# Shaping a nanobody against acyl carrier protein

The target is acyl carrier protein from Mycolicibacterium rhodesiae.

Target sequence: MRYSTGSTPFLRPKPNNPNHTEGTTMETKALIQLDLVDWLIDRVAAYLNADPDTIETDKPFGDYGLDSVFALSLCTDLEYEFRILAEPTLAWDYPTIDDMAGHLTEDLGV

Starting nanobody, numbered sequentially along the chain: DVQLQASGGGSVQAGGSLRLSCVASQNMPSGRAMGWYRQVPGSQRERVALIADDYTNYAGSVEGRFTISRDNAKNSIYLQMNNLKPEDSAVYYCRALRGKIYWGQGTQVTVSS

Structure prediction before any mutation:
């Protein structure tokens, strides 16, 4: 485990602080969107068993041949990781990593 | 495609400072994320600092000692590294995200005690 800097602030849509002293970080929306883009790159790369460096964030999922199995897995992972209840049509409605990350950032209440 | 050229590495004694530079071959709008990563042999590449627009984020191990900055007119980012420690010794890589991930060539930083 090489990344042991404690709980990193990456992907912080689920507050777990009893005192809620963590301030709202509306000015960090761009950093939250970047974390979502990186997470989505890893999910697409894992599904394709491909190097993340080959994933294009503006290429439609359909052009990779990604199908309903990917879309369902993605919805499951979004709910588990971010407590987001995504519609099954998410990957068709927002068919690139960039489109989806932008949409999900707006849904997180920023 | 974006090409990234990193420079500024070298050898310094503990407590010293270095400034890394990374120049992108194309205009990088300020909202496009850029950053610095580092890797020691036998370990995975780890994030050191990120910048997007005016927002920055740092690994906890470098916070307060390192500062990332951007000069949009020169398509460049910088990493000012102060109070360097032997554990900061690594190959440092510049990264840009613009449609895909782009990496610069590494630049070696060696901090001797």
């Amino acid at each position: 485990m090489r990344y042991s800097t404690g709980s990193t602030p990456f992907l912080r849509p689920k507050p777990n602080n009893p005192n809620h002293t963590e301030g709202t970080t509306m000015e960090t929306k761009a950093l939250i969107q970047l974390d979502l883009v990186d997470w989505l790159i890893d999910r697409v790369a894992a599904y394709l068993n491909a190097d993340p460096d080959t994933i294009e964030t503006d290429k439609p999922f359909g052009d990779y041949g990604l199908d309903s199995v990917f879309a369902l897995s993605l919805c499951t992972d979004l709910e588990y990781e971010f407590r987001i209840l995504a519609e099954p049509t998410l990957a068709w409605d927002y068919p690139t990593i960039d489109d989806m990350a932008g949409h999900l950032t707006e849904d997180l209440g920023v | 495609d974006v090409q990234l050229q990193a420079s500024g590495g070298g050898s310094v004694q503990a407590g010293g400072s270095l400034r890394l530079s990374c120049v992108a071959s194309q205009n990088m709008p300020s909202g496009r994320a850029m950053g610095w990563y580092r890797q020691v042999p036998g370990s995975q590449r780890e994030r050191v600092a990120l910048i997007a627009d005016d927002y920055t984020n740092y690994a906890g191990s470098v916070e307060g000692r390192f500062t990332i900055s951007r000069d949009n007119a020169k398509n460049s980012i910088y990493l000012q590294m102060n109070n360097l420690k032997p554990e900061d010794s690594a190959v440092y890589y510049c990264r840009a995200l613009r449609g895909k991930i782009y990496w610069g060539q590494g630049t070696q930083v060696t901090v001797s005690s």

Every structure and change in binding described here is a computational prediction, not a measurement.

## The CDR2 edge and the base of CDR3

What happens when Y55I replaces an aromatic ring in the binder's CDR2 with a branched chain? The candidate far outperforms the starting design in silico and becomes the baseline. Tyr55 lies against target Glu27 and Leu31 and hydrogen-bonds to the Glu27 backbone. Ile55 gives up that bond but keeps both neighbours as the pose shifts, suggesting that a compact hydrophobic group fits this helical surface better.

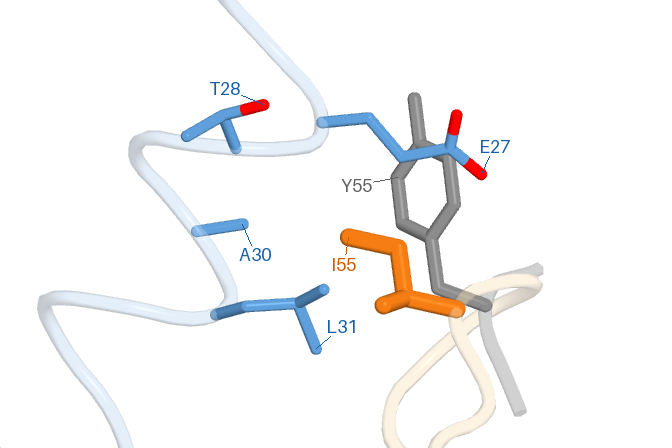
Y55I beside target Glu27, Thr28, Ala30 and Leu31, with the old side chain gray, the new one orange and target residues blue. Throughout, dashed lines are the polar contacts of just the one model drawn; the discussion ignores those that don't recur across predictions.

How does Y58L+R95H, spanning CDR2 and CDR3, fare? It underperforms the baseline badly in silico. Binder Tyr58 has no lasting contact to lose, but Arg95 forms a salt bridge with target Asp38, and the candidate cannot be placed reliably. Histidine, shorter and mostly neutral, probably cannot replace that bridge, though either mutation could contribute.

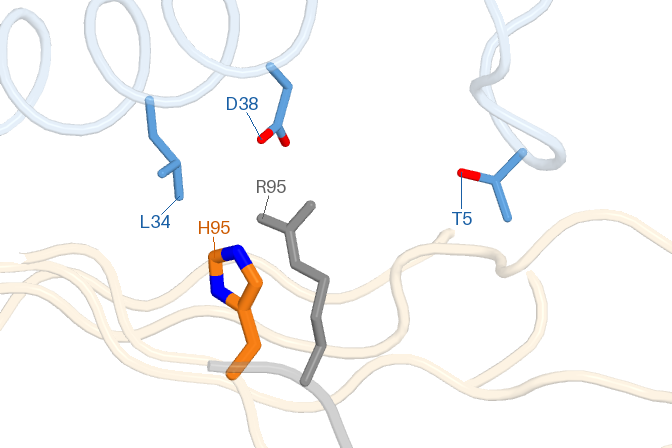
R95H with target Thr5, Leu34 and Asp38.

What about R95Y on its own? In silico it underperforms by a wide margin. Where the baseline bridges to target Asp38, the candidate has no dependable pose. This time the loss belongs to one position, and the likely reason is that tyrosine supplies bulk and a hydroxyl but no positive charge for the carboxylate.

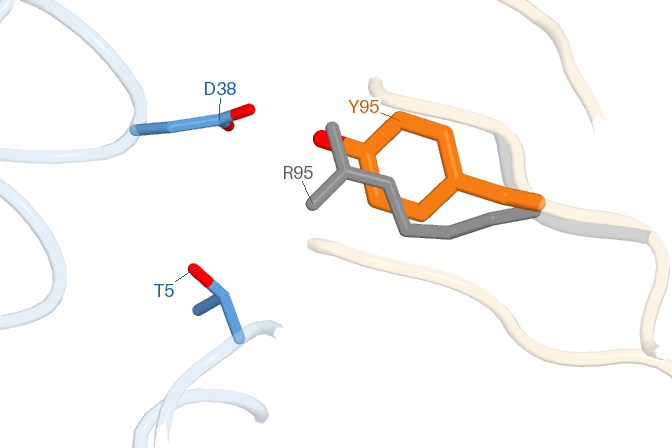
R95Y laid onto the baseline pose, near target Thr5 and Asp38.

Suppose A52D+R95N puts an acid in CDR2 and a small amide in CDR3: what follows? This candidate also heavily underperforms in silico. Binder Ala52 grazes target Leu34 and Arg95 pairs with Asp38, but their replacements sit elsewhere: Asp52 hydrogen-bonds to target Ser68, while Asn95 meets Leu72 and hydrogen-bonds to Thr76. These contacts belong to a different pose and apparently do not make up for the old site.

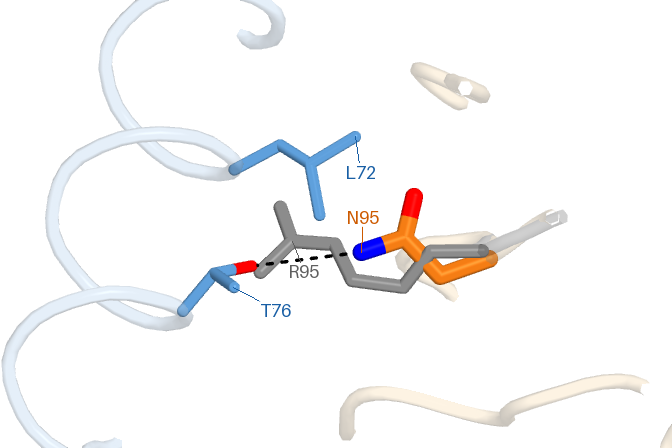
R95N near target Leu72 and Thr76, with the old binder laid onto the new pose.

What do the CDR3 valines of R95V+I101V do? The candidate underperforms severely in silico. In the baseline, Arg95 holds target Asp38 and Ile101 rests against target Thr5, Ile41 and Asp53; afterwards no convincing pose emerges. Losing the charge could be enough to explain this, so the cost of shortening Ile101 is unknown.

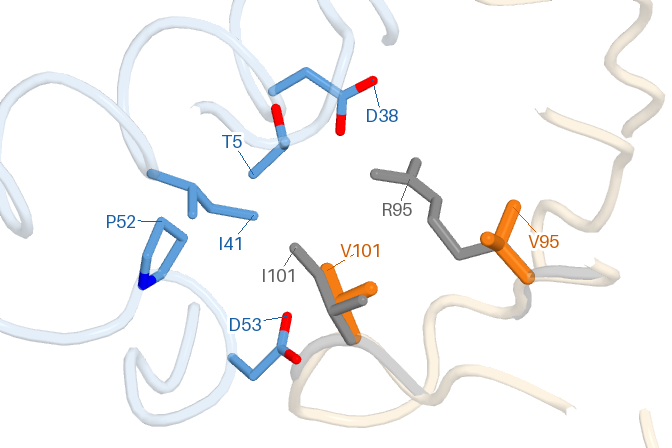
R95V+I101V laid onto the baseline pose, with target Thr5, Asp38, Ile41, Pro52 and Asp53.

How does CDR2 respond to the larger side chain of N57Y? The candidate greatly underperforms the baseline in silico. Binder Asn57 touches target Phe10, whereas Tyr57 lies against Leu31. A ring beside a leucine looks chemically reasonable, and the change of partner does not by itself explain so large a loss.

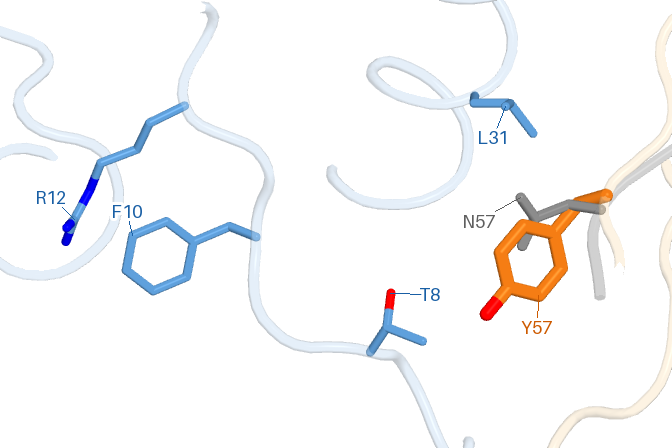
N57Y among target Thr8, Phe10, Arg12 and Leu31.

## The CDR3 tip and the neighbouring loops

Where does N57D+K100V, which makes the binder more negative, land? It underperforms sharply in silico. Binder Asn57 contacts target Phe10, and Lys100 in CDR3 hydrogen-bonds to the backbone of target Asp53, but the mutated pair yields no trustworthy pose. The charge shift may be unwelcome on this acidic surface, although the candidate cannot tell us which mutation matters.

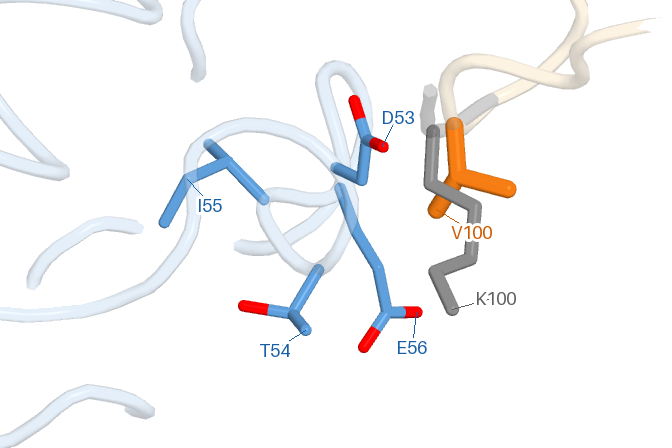
K100V beside target Asp53, Thr54, Ile55 and Glu56.

And G99K+K100R, which makes CDR3 more positive? It outperforms the baseline in silico, and both mutations are carried forward. Lys99 preserves the glycine's backbone hydrogen bonding with target Thr57 and adds contact with Asp58. Arg100 exchanges the lysine's bond to the target Asp53 backbone for a salt bridge with Glu56.

In CDR1, binder Arg32 also gains a hydrogen bond to target Thr57 and a salt bridge with Asp98. Long basic side chains seem to suit the target's acidic loop, but the credit belongs to the pair.

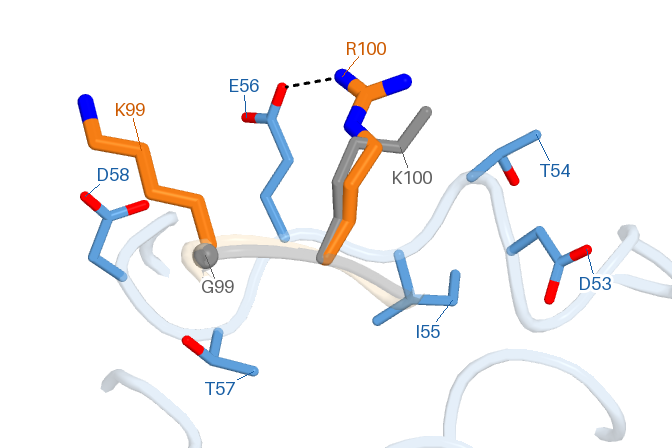
G99K+K100R along the target stretch from Asp53 to Asp58.

Does removing a methyl group from CDR1 with A33G matter? The candidate roughly matches the baseline in silico and is not adopted. Binder Ala33 sits against target Leu34, while glycine keeps no stable contact. Binder Arg100 also trades its Glu56 bridge for a hydrogen bond to the target Asp53 backbone. The small hydrophobic contact appears dispensable here.

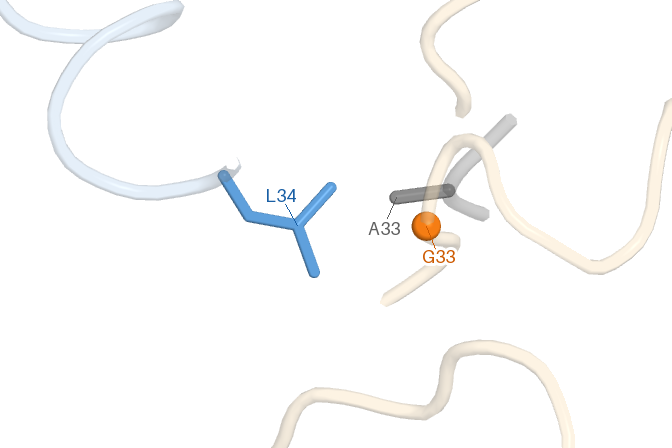
A33G next to target Leu34.

What should we expect from N57I+R95K, a hydrophobic swap plus one that conserves charge? In silico, it underperforms by a long way. The baseline has Asn57 on target Leu31 and Arg95 on Asp38, while the candidate has no reliable placement. Lysine may lack the reach and hydrogen-bonding geometry of arginine, but Ile57 could also be responsible.

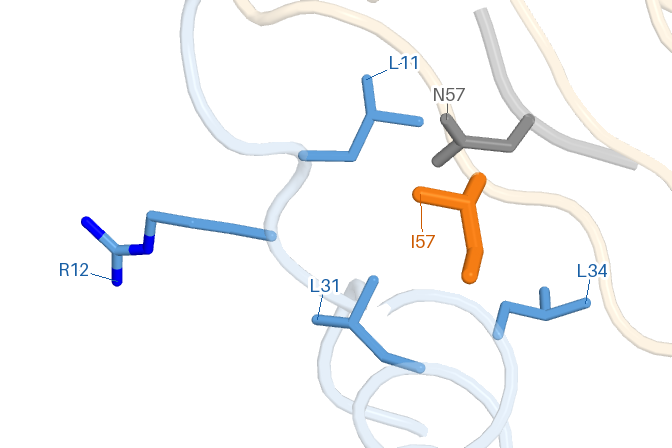
N57I with target Leu11, Arg12, Leu31 and Leu34.

How does I55V+R98Y, trimming CDR2 and adding a ring to CDR3, compare? It comes out about level in silico, so the baseline stands. Val55 keeps the isoleucine's contacts with target Glu27 and Leu31, consistent with a small branched group being sufficient. Binder Arg98 only brushes target Thr57, and Tyr98 finds no regular partner. Binder Arg32 loses its links to Thr57 and Asp98 with no evident net cost.

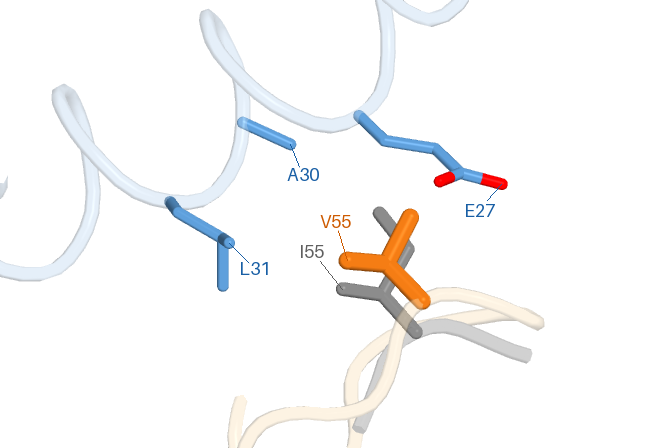
I55V beside target Glu27, Ala30 and Leu31.

What comes of R95Y+K99N, which removes two positive charges from CDR3? The candidate underperforms in silico. Tyr95 scarcely reaches target Asp38, the arginine's salt-bridge partner, and Asn99 retains the backbone bonding to Thr57 but loses Asp58. Binder Leu97 gains contact with target Val37, while Arg32 loses its bond to Thr57, Arg100 its bridge to Glu56 and Ile101 its contact with Asp53. Poorer charge pairing is a plausible cause, with each mutation's share unresolved.

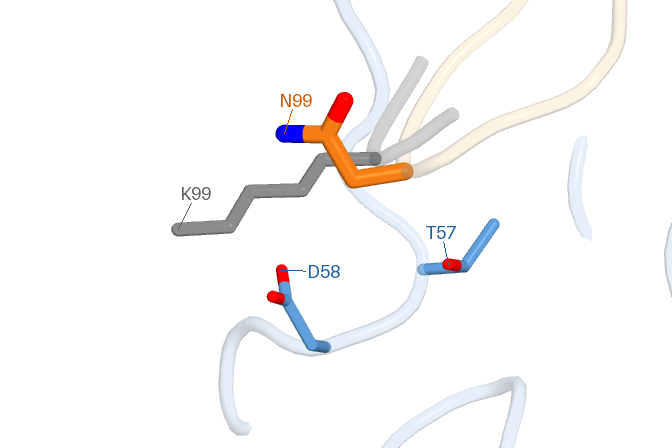
K99N with target Thr57 and Asp58.

## The helix face around target Leu31 and Leu34

What does I55L+N57V do for CDR2? It underperforms the baseline in silico. Leu55 contacts target Ala30 and Leu31 instead of Glu27 and Leu31, and Val57 adds Phe10 to the asparagine's contact with Leu31. Meanwhile, binder Ala33 comes away from target Leu34. Side-chain shape may count for more on this helix than added hydrophobicity.

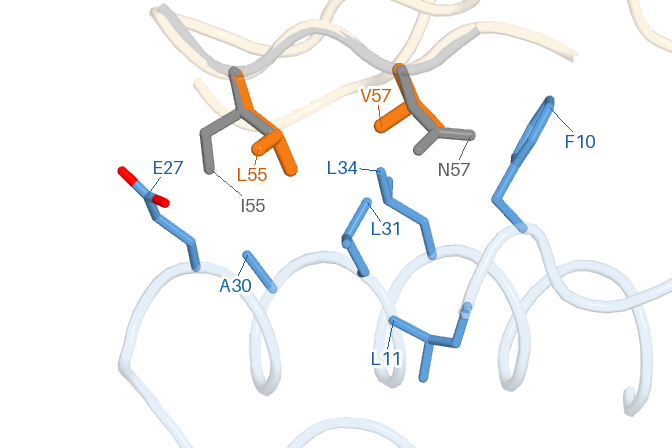
I55L+N57V among target Phe10, Leu11, Glu27, Ala30, Leu31 and Leu34.

What if L50R+L97F enlarges a leucine in each of CDR2 and CDR3? The candidate markedly underperforms in silico, falling far behind the baseline. Leu50 only skims target Leu31 and Leu34, whereas Arg50 lies on Leu34 and forms salt bridges with Asp35 and Asp38. Leu97 lightly touches target Val37, Asp38, Ile41 and Thr57, while Phe97 settles on Thr57 alone.

Binder Arg100 loses its Glu56 bridge, but the contacts do not readily explain the size of the drop. New salt bridges are no guarantee of stronger predicted binding.

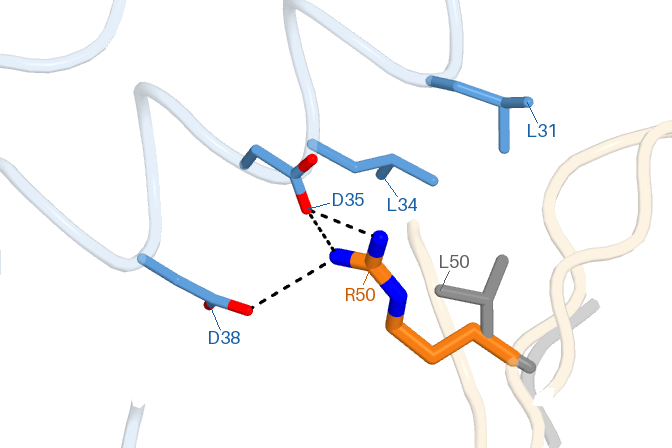
L50R facing target Leu31, Leu34, Asp35 and Asp38.

How do two small residues in CDR1 and CDR2 take to G31R+A52V? In silico the pair underperforms. Binder Gly31 and Ala52 each graze target Leu34, and neither replacement holds a persistent contact, although binder Tyr37 gains a hydrogen bond to the target Thr5 backbone. Small residues may fit this rim better, but the contacts offer only weak evidence.

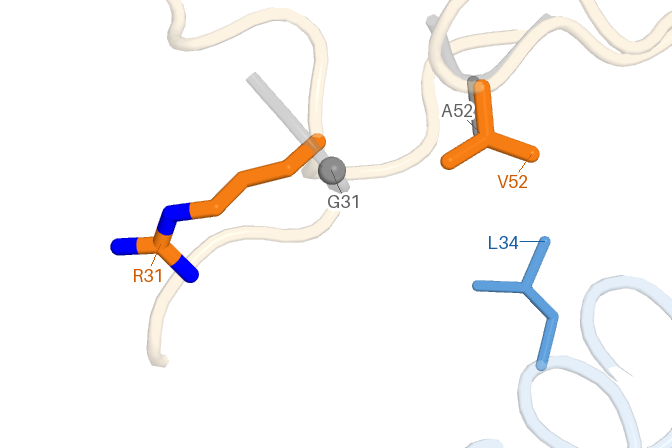
G31R+A52V around target Leu34.

Does M34L in the binder's CDR1 make a difference? The candidate performs much like the baseline in silico and is left aside. Neither methionine nor leucine at this position engages the target consistently, so an even result fits a conservative swap away from the contact surface.

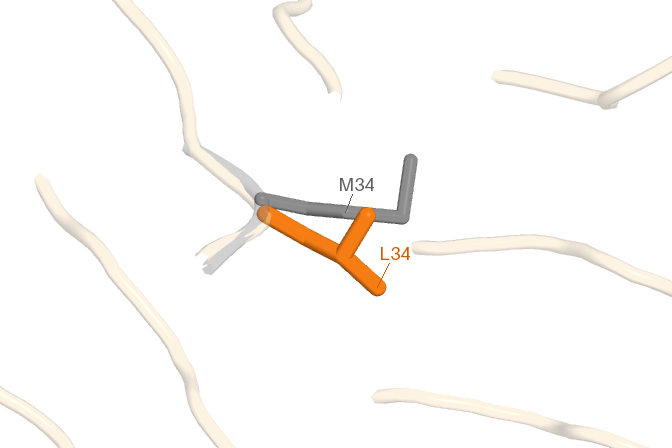
M34L in the binder, with no target residue close enough to be drawn.

What happens with N57D alone? It is roughly on a par with the baseline in silico, and Asn57 stays. Aspartate has nearly the shape of asparagine and keeps its contact with target Leu31. That casts suspicion on K100V in the earlier N57D+K100V candidate, though the baseline has changed in between and the comparison is imperfect.

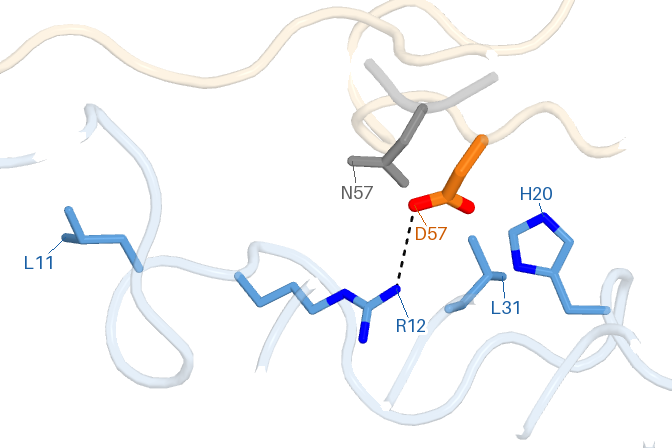
N57D near target Leu11, Arg12, His20 and Leu31.

Where does I55H+R95K leave the design? It underperforms steeply in silico. The baseline sets Ile55 against target Glu27 and Leu31 and Arg95 against Asp38; the candidate cannot be positioned with confidence. Both candidates carrying Lys95 thus fare badly, hinting that charge alone is insufficient. Neither isolates it, however, and the polar ring of His55 may have its own cost.

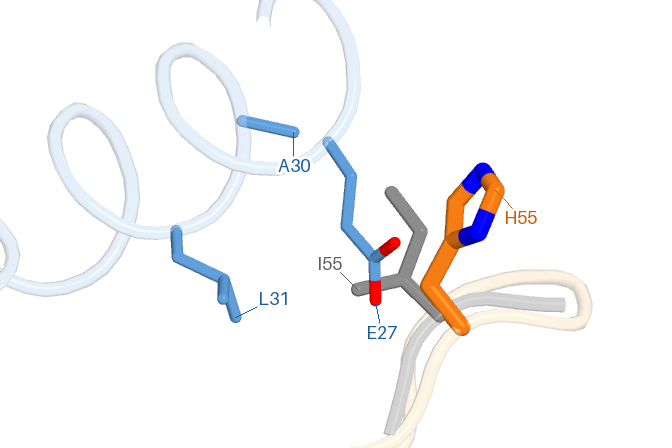
I55H laid onto the baseline pose, with target Glu27, Ala30 and Leu31.

## CDR1 beside target Thr57 and Asp98

What is the effect of P29S+R32K in CDR1? The candidate outperforms the baseline in silico and takes its place. Neither Pro29 nor Ser29 makes sustained contact, and Lys32 keeps the arginine's hydrogen bond to target Thr57 and salt bridge with Asp98. Binder Leu97 gains firmer contact with target Val37. Replacing proline might let the loop settle differently, but such similar contacts leave the cause uncertain, and neither mutation can be credited alone.

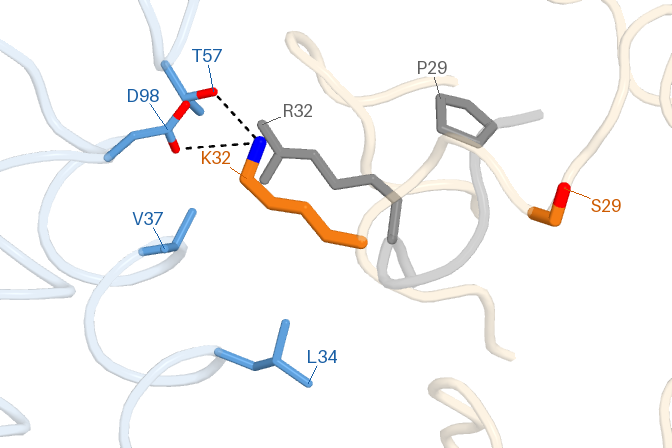
P29S+R32K with target Leu34, Val37, Thr57 and Asp98.

## The whole interface

The best design combines Y55I+G99K+K100R+P29S+R32K. It far outperforms the starting nanobody in silico, and its interface is predicted with confidence.

Final sequence: DVQLQASGGGSVQAGGSLRLSCVASQNMSSGKAMGWYRQVPGSQRERVALIADDITNYAGSVEGRFTISRDNAKNSIYLQMNNLKPEDSAVYYCRALRKRIYWGQGTQVTVSS

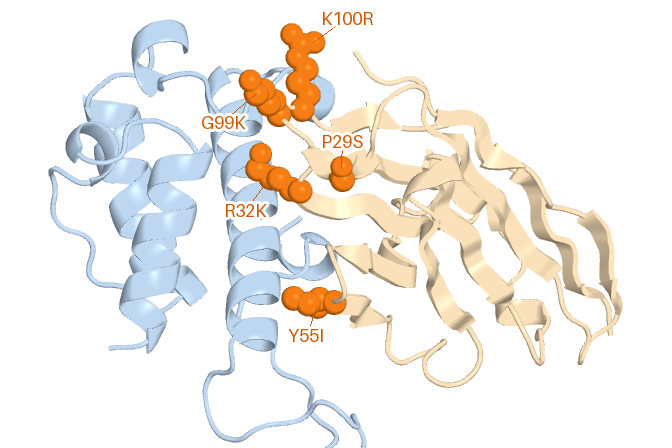
The final complex, with the target pale blue, the binder pale orange and side chains that differ from the start as orange spheres.

So what does this target want from a binder? The predictions favor well-placed positive charges around a modest hydrophobic patch. The clearest preference is for binder Arg95 opposite target Asp38: every candidate that replaces it underperforms, although only tyrosine is tried alone. Basic side chains also suit positions 99, 100 and 32, which in the final model form salt bridges with target Asp58, Glu56 and Asp98, respectively, while the backbone of Lys99 pairs with that of Thr57. In the binder's framework, Arg47 bridges to target Asp35 and Trp103 hydrogen-bonds to Asp53, though no mutation tests either.

On the helical face, the predictions favor a compact branched residue at binder position 55, isoleucine or probably valine, against target Glu27 and Leu31. Position 57 does best with a small polar side chain, asparagine or aspartate. Binder Leu97 and Ile101 cover target Val37 and Ile41, while position 33 accepts alanine or glycine.

The modelled results argue against a bulky ring at binder position 57, against combinations that strip positive charge from positions 95, 99 or 100, and against enlarging positions 50 and 97, or 31 and 52, together. They favor keeping the established pose and its charge pairs over simply adding contacts.